# A helical minibinder against a Bacteroidota PD(D/E)XK endonuclease domain

Our target was a PD(D/E)XK endonuclease domain-containing protein from Bacteroidota, possibly just one domain of it: MDALIKAARKSSQESGTGSEFLVLSNLYRLGINAFISFGNTKQIDIIIQARNGMALTVDVKSVRDYSSIPVTNVRAKENHFLVVVVYNRRFADLKSLPDFYIIPSIKIDEIQEIYKAEKRLLKGKLSNFKDQWHFLAC

We started from this 91-residue minibinder: DLVKELFRLEERINDALDDGEDASELLAEFERKYKRFKKMAKRERREFKKAEKKAGGKKPVSLKRMKQDVTFLKNYGEEAAEFMEEVAAAQ

Predicted starting complex, target first:
């Protein structure tokens, strides 16, 4: 029993993969045509095919409880988005709903906070991006 | 540097909690470093205020950089305090 429960508590990388499929599931429920990128392209986890034939790209970040998210190496690109999934310590509670933040990468410079060479997103700057799925519905 | 050490401890604490492991020693180390962080943040705020007075209303690049640093330290310090409370409640 304990070994089975411990096996269900996956590594941070496996938790990230699960979060990608959760985001994809939400996109499908919203009628958004998307798929997981298996090409190991850095910072592209999901590709969305917009109605105009353009591709949107998504980088999914997930946390068990919110801690600041490093964005030093994120490049601002039109049609590139960061989706942050916050489980609020309820990752294993399958009836709980995580919080989702949909952030255009071109907006990161406006909300990031800088200390020396470090650039991070702090929780207090994310409220305007909560549940903004329409950014991904072209 | 001390902020980067706190970031690494946050990651280690979250990993330990994800694995169902005890994080109390990591939290104690985080708390000790947080006390040093508070002292450093206070010192940097003091240096910014001195530089602001010396500038006499001007906004040189060095002053803008100091303001960014002080703003981060304040905001991060508040979120780090919340993080410690949440980790302690999870123990």

The site combined strands and loops. On the target's strand from Glu113 to Tyr115 rested the binder's Phe72, with Val3, Glu44, Asp69 and Leu73 also gathered around Tyr115. The binder's first helix reached the target's loop arginines, Arg64 and Arg89, while its third helix extended to the target's Leu122 and Lys123.

All structures and binding outcomes here came from computation, and no experiment confirmed them. Each variant was built on the running best and compared with it.

## The first helix and the target's Ser67 and Glu118

We began with E11D, which was expected to make little difference. The binder's Glu11 had no consistent partner, and the shorter aspartate only grazed the target's Ser67. With the charge preserved and little contact at stake, the starting design stayed.

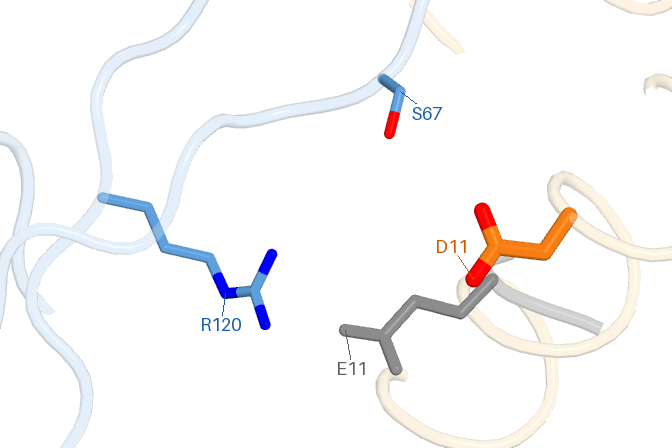
E11D near the target's Ser67 and Arg120, with the old side chain gray, the new one orange and target residues blue. Here and below, any dashes link polar atoms that lie close in one sampled model; the description keeps to bonds found in a majority of the models.

Next came K4I, which was inferior by the score. Lys4 had only brushed the target's Glu118, whereas isoleucine packed against it. But that removed a positive charge beside an acid, probably a poor trade, and the binder's Glu44 also lost its hydrogen bond to the target's Tyr115.

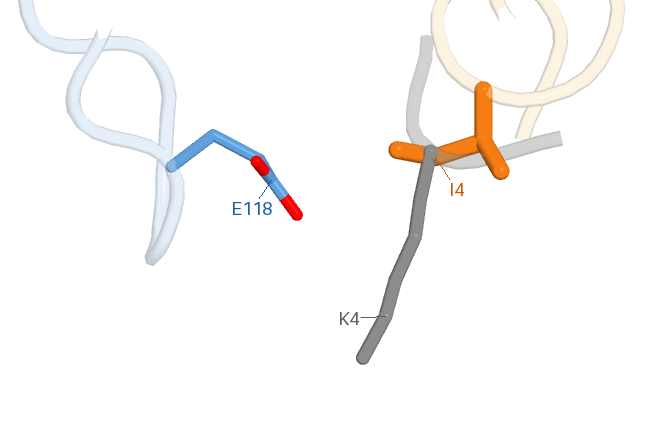
K4I beside the target's Glu118.

## Around the target's Tyr115, and out on the second helix

The pair L73K and V87I was expected to hurt. Leu73 had packed on the target's Tyr115 and Val87 had skimmed its Arg89, but the variant could not be placed reliably. Putting a charge in place of leucine against an aromatic ring was a plausible cause, though neither change was tested alone.

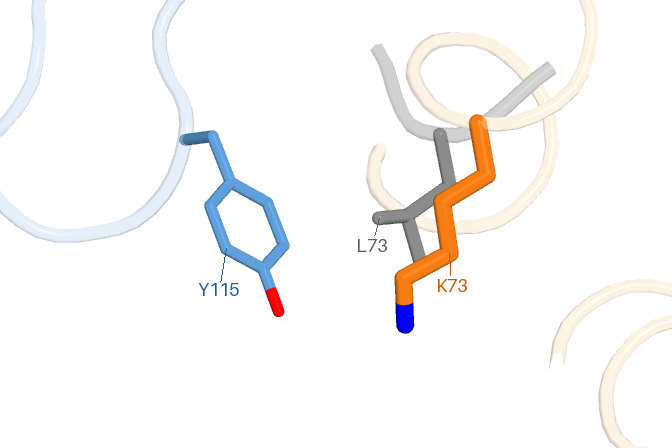
L73K with the target's Tyr115.

D69T together with F72Y was far inferior by the score. Asp69 had packed on the target's Tyr115, hydrogen-bonded to the backbone of Lys116 and formed a salt bridge with that lysine. Phe72 had lain across the target's Glu113, Ile114 and Tyr115. With both altered, the pose became uncertain, and the blame could not be divided.

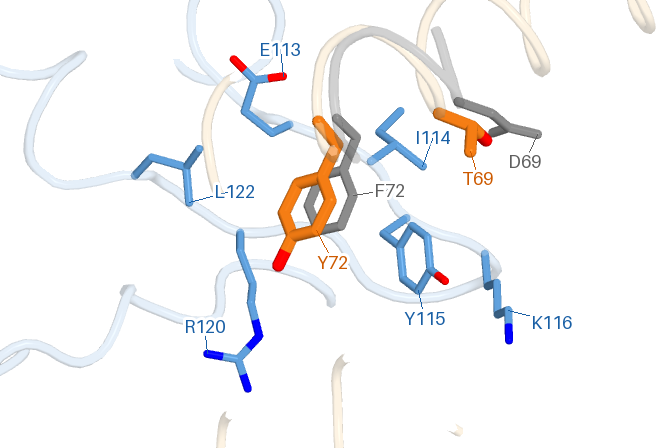
F72Y and D69T with the target's Glu113 to Lys116, Arg120 and Leu122.

D69L, on its own, was expected to hurt greatly. Again no dependable pose emerged. Leucine has roughly the shape of aspartate, but its side chain can neither accept a hydrogen bond nor pair with the target's Lys116. This suggested that the position needed its polar chemistry.

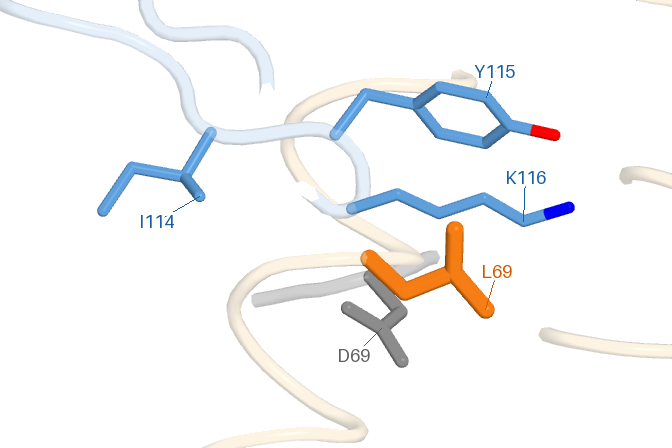
D69L beside the target's Ile114, Tyr115 and Lys116.

On the second helix, R32K left the score about level. Neither arginine nor lysine made lasting contact with the target. The hydrogen bond from the binder's Asn14 to the target's Arg89 dropped out at no evident cost, and we kept the starting design.

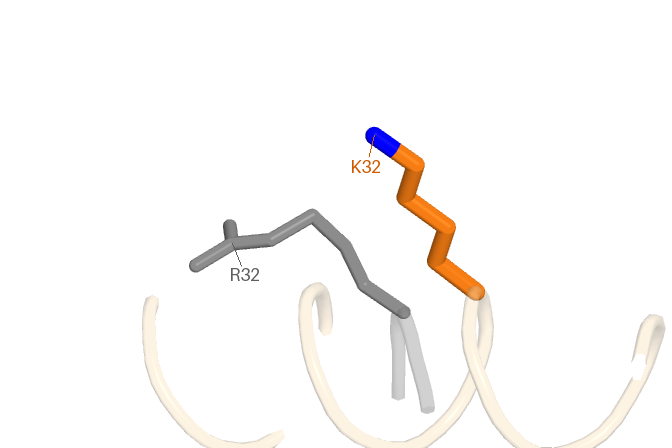
R32K, with no target residue close enough to be drawn.

Combining L73V with Y76P gave a variant far inferior by the score. Leu73 had rested on the target's Tyr115, and Tyr76 had lightly touched its Leu122; afterwards the model offered no trustworthy placement. Valine has less reach than leucine, and proline interrupts a helix's backbone hydrogen bonds, so either could have contributed.

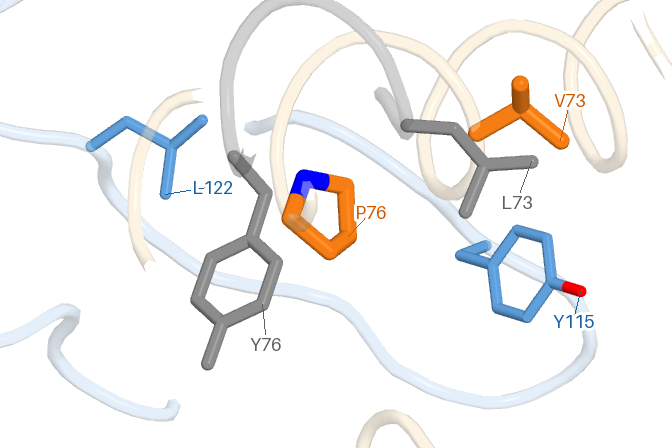
L73V and Y76P, laid onto the earlier design's pose, with the target's Tyr115 and Leu122.

## The Ser67 loop and its neighbours

E31S with E79A was expected to help, and became the running best. Position 31 made no steady target contact either way. Glu79 had packed on the target's Leu122 and Lys123 and hydrogen-bonded to the backbone of Lys123 and Gly124. Alanine gave all that up and packed on the target's Ser67.

Meanwhile the binder's Glu10 gained packing on the target's Tyr66 and hydrogen bonds to both the backbone and side chain of Ser67. Perhaps a smaller residue at 79 let the binder settle against this loop, though the pair alone could not establish that.

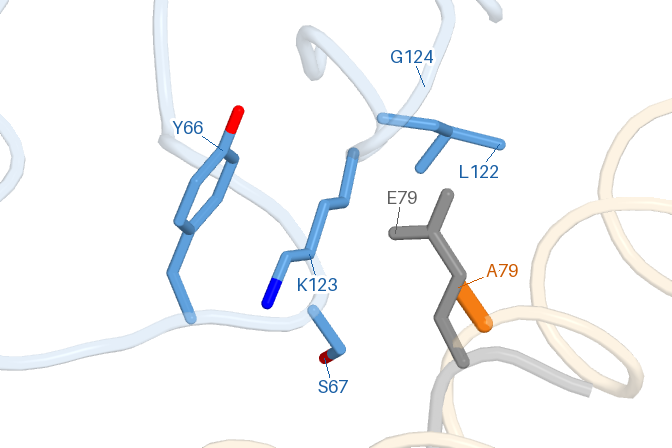
E79A among the target's Tyr66, Ser67, Leu122, Lys123 and Gly124.

The following change, E10S, was expected to hurt a great deal. Glu10 had been making those hydrogen bonds to the target's Ser67, and the serine variant had no reliable pose. Serine can hydrogen-bond too, but it is uncharged and was probably too short to span the gap.

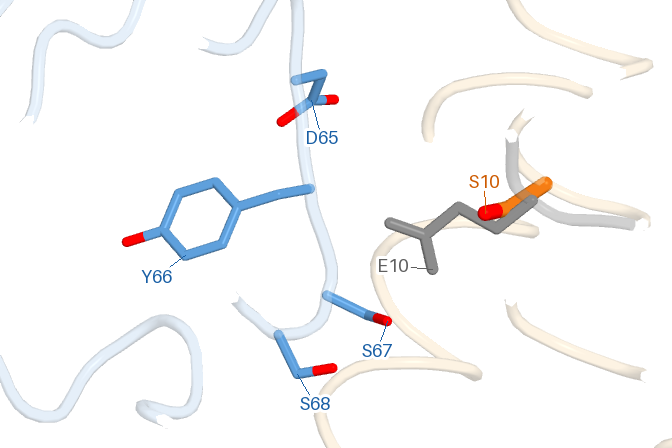
E10S, laid onto the earlier design's pose, with the target's Asp65, Tyr66, Ser67 and Ser68.

K4D proved inferior by the score. Lys4 by now packed on the target's Glu118, and aspartate lost that contact, although the binder's Asp1 gained a salt bridge to the target's Lys116. Since isoleucine had also fallen short, the likely preference here was for a long, positive side chain.

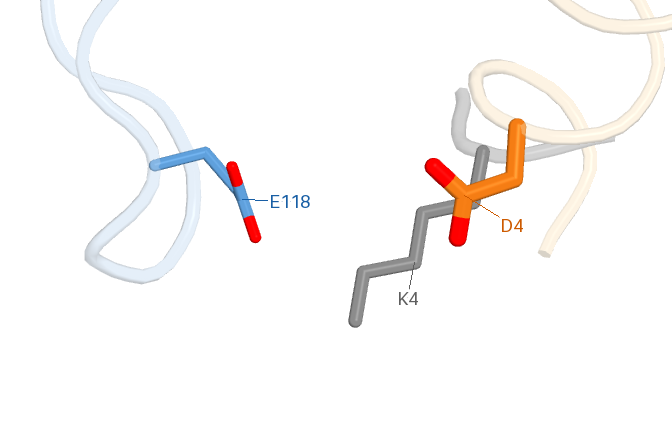
K4D near the target's Glu118.

A79H was expected to hurt badly. Histidine packed on the target's Ser67, as alanine had, but the binder's Glu10 lost its hydrogen bonds to Ser67 and its packing on Tyr66. The larger ring apparently kept its own contact at the expense of more valuable ones.

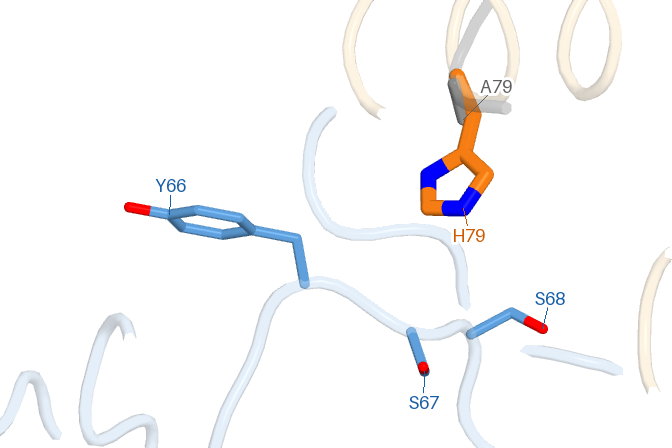
A79H with the target's Tyr66, Ser67 and Ser68.

One position along, A80L was far superior by the score and became the running best, keeping Ser31 and Ala79. Alanine and leucine both only grazed the target's Ser67, so direct contact did not explain the gain.

Elsewhere, the binder's Phe7 gained packing on the target's Pro70, and its Asn14 on the target's Asp65 and Arg89. The binder's Phe72 left the target's Glu113 and Ile114, and its Glu86 lost a salt bridge to Lys123. Leucine may have adjusted how the helices sat together on the site.

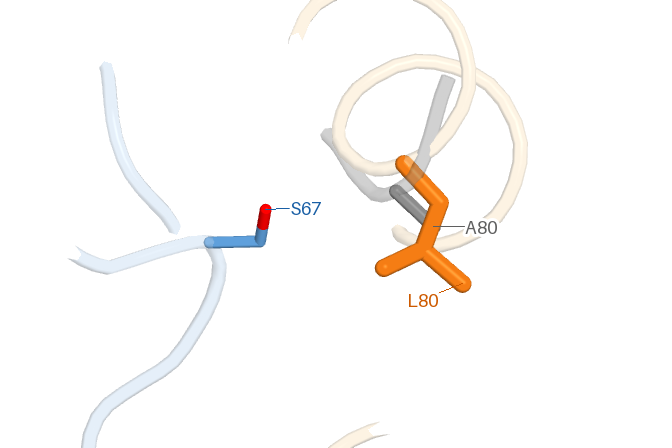
A80L near the target's Ser67.

## The aromatic contacts at Tyr115 and Pro70

V3T paired with F72Y was expected to hurt considerably. Threonine still packed on the target's Tyr115, as valine had. Tyr72 also kept Tyr115, but traded the target's Arg120 for Glu113, while the binder's Asn14 and Asp15 lost contacts with the target's loops. Both changes added a hydroxyl to a nonpolar contact, which may have been costly, but their effects were not separated.

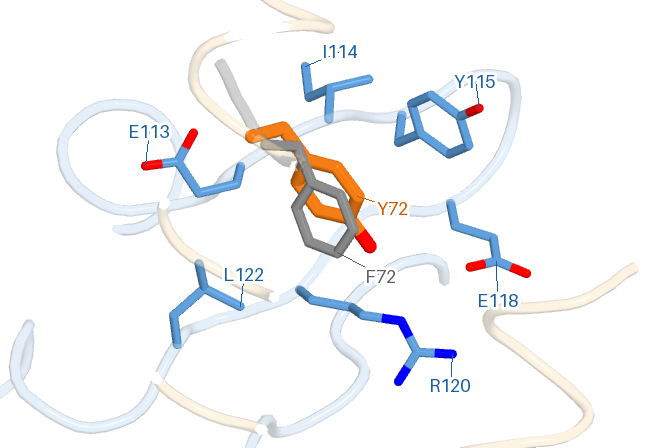
F72Y with the target's Glu113, Ile114, Tyr115, Glu118, Arg120 and Leu122.

F7R came out far inferior by the score. Arginine packed on the target's Pro70 just as phenylalanine had, so the contacts alone did not account for the drop. Presumably an aromatic face suited the proline ring better, and a positive charge was unwelcome near the target's Arg120.

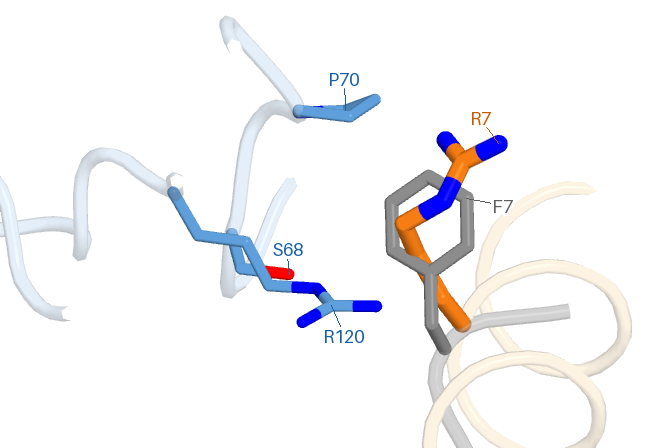
F7R with the target's Ser68, Pro70 and Arg120.

## The charges around Arg64 and Asp65

Together, D15S and E86Q were expected to hurt. Serine gave up Asp15's salt bridge with the target's Arg64. Glu86 had sat near the like-charged Asp65 of the target, and glutamine merely brushed Asp65 and Lys123. Packing by the binder's Asn14 and Asp18 on the target's Arg89 also disappeared.

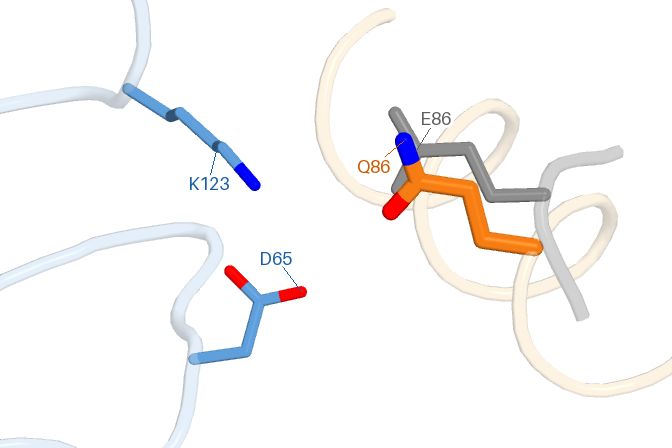
E86Q near the target's Asp65 and Lys123.

Taken alone, E86Q was inferior by the score. Glutamine again touched the target's Asp65 and Lys123 only lightly, and the same packing on Arg89 was lost. So removing an apparent repulsion was enough to cause a decline, perhaps by shifting the binder. Any separate cost of D15S remained unclear.

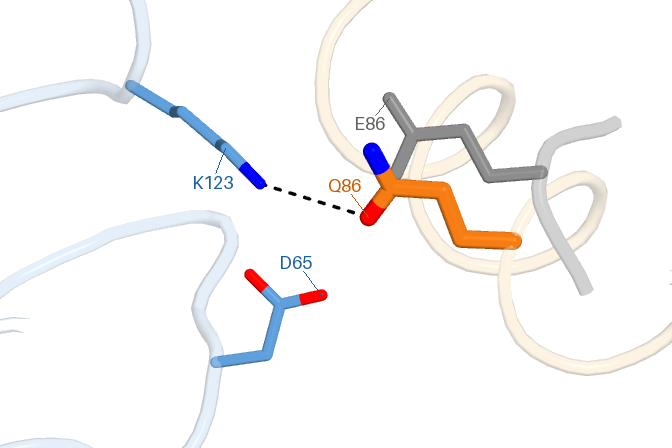
E86Q as a single change, with the target's Asp65 and Lys123.

## The third helix opposite Ser67

L80F was expected to hurt severely. Phenylalanine lost even the light contact that leucine had with the target's Ser67. On the first helix, Lys4 lost a salt bridge to the target's Glu118, Phe7 its packing on Pro70, and Glu10 its packing on Tyr66. With alanine and phenylalanine both well behind, leucine's intermediate size and shape seemed to fit best.

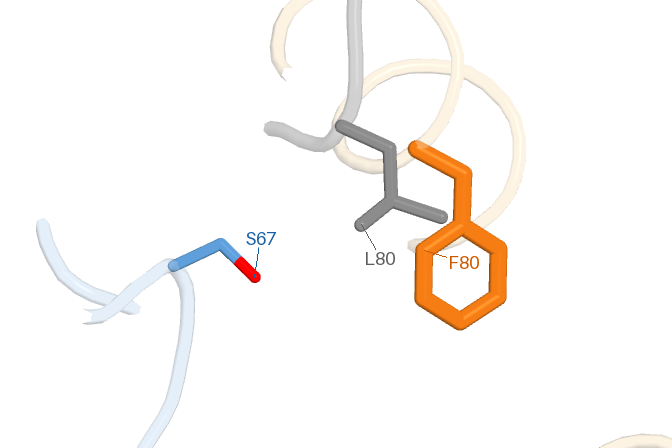
L80F near the target's Ser67.

With A79E, the design was far inferior by the score. Where alanine had only skimmed the target's Ser67, glutamate regained its original contacts with Leu122, Lys123 and Gly124. Yet the binder's Glu10 lost Tyr66 and the Ser67 backbone, and its Phe7 lost Pro70. Because Ser31 stayed in place, this reversal pointed to position 79 as the likely source of the earlier pair's gain.

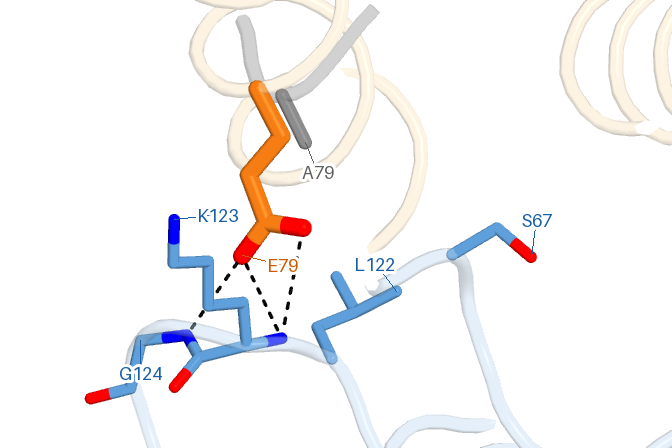
A79E with the target's Ser67, Leu122, Lys123 and Gly124.

Y76W with A79M was expected to hurt substantially. Tyr76 had packed on the target's Ser67 and Ser68; tryptophan hydrogen-bonded to Ser67 and packed on it and Leu122. Methionine reached both Ser67 and Lys123, beyond alanine's range. However, the binder's Asn14 and Asp18 lost their packing on the target's Arg89. Extra bulk may have displaced the first helix, though neither change could be singled out.

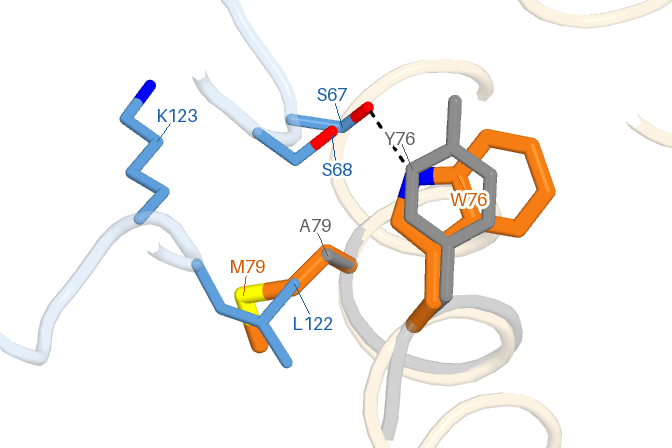
Y76W and A79M with the target's Ser67, Ser68, Leu122 and Lys123.

## What this target wanted

The overall best carried E31S, E79A and A80L, was far superior to the start by the score, and had a confidently predicted interface.

Its sequence was: DLVKELFRLEERINDALDDGEDASELLAEFSRKYKRFKKMAKRERREFKKAEKKAGGKKPVSLKRMKQDVTFLKNYGEALAEFMEEVAAAQ

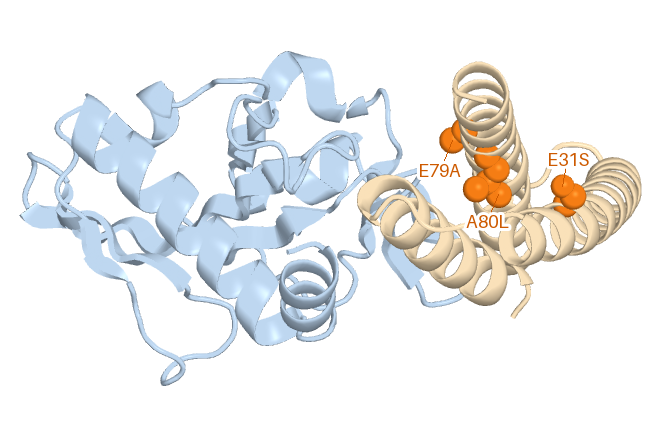
The final complex, with the target pale blue, the binder pale orange and side chains that differ from the start as orange spheres.

On the first helix, the predictions favored a long acid at 10 to hydrogen-bond with the target's Ser67, an aromatic ring at 7 against Pro70, and lysine at 4 beside Glu118. The binder's Asn14, Asp15 and Asp18 held the target's Arg64, Asp65 and Arg89 region, although none was tested alone.

Around the target's Tyr115 and Lys116, they favored aspartate at 69, surrounded by nonpolar Val3, Phe72 and Leu73, with the evidence for those three coming only from paired changes. Further along the third helix, they favored a small residue at 79, leucine at 80 and glutamate at 86, despite the like charge nearby.

The things to avoid, according to these predictions, were bulk at 79, a ring at 80, a positive charge at 7, and loss of the acids at 10 and 69. Extra contacts from the third helix repeatedly failed to pay when the first helix lost its hold on the target's loops.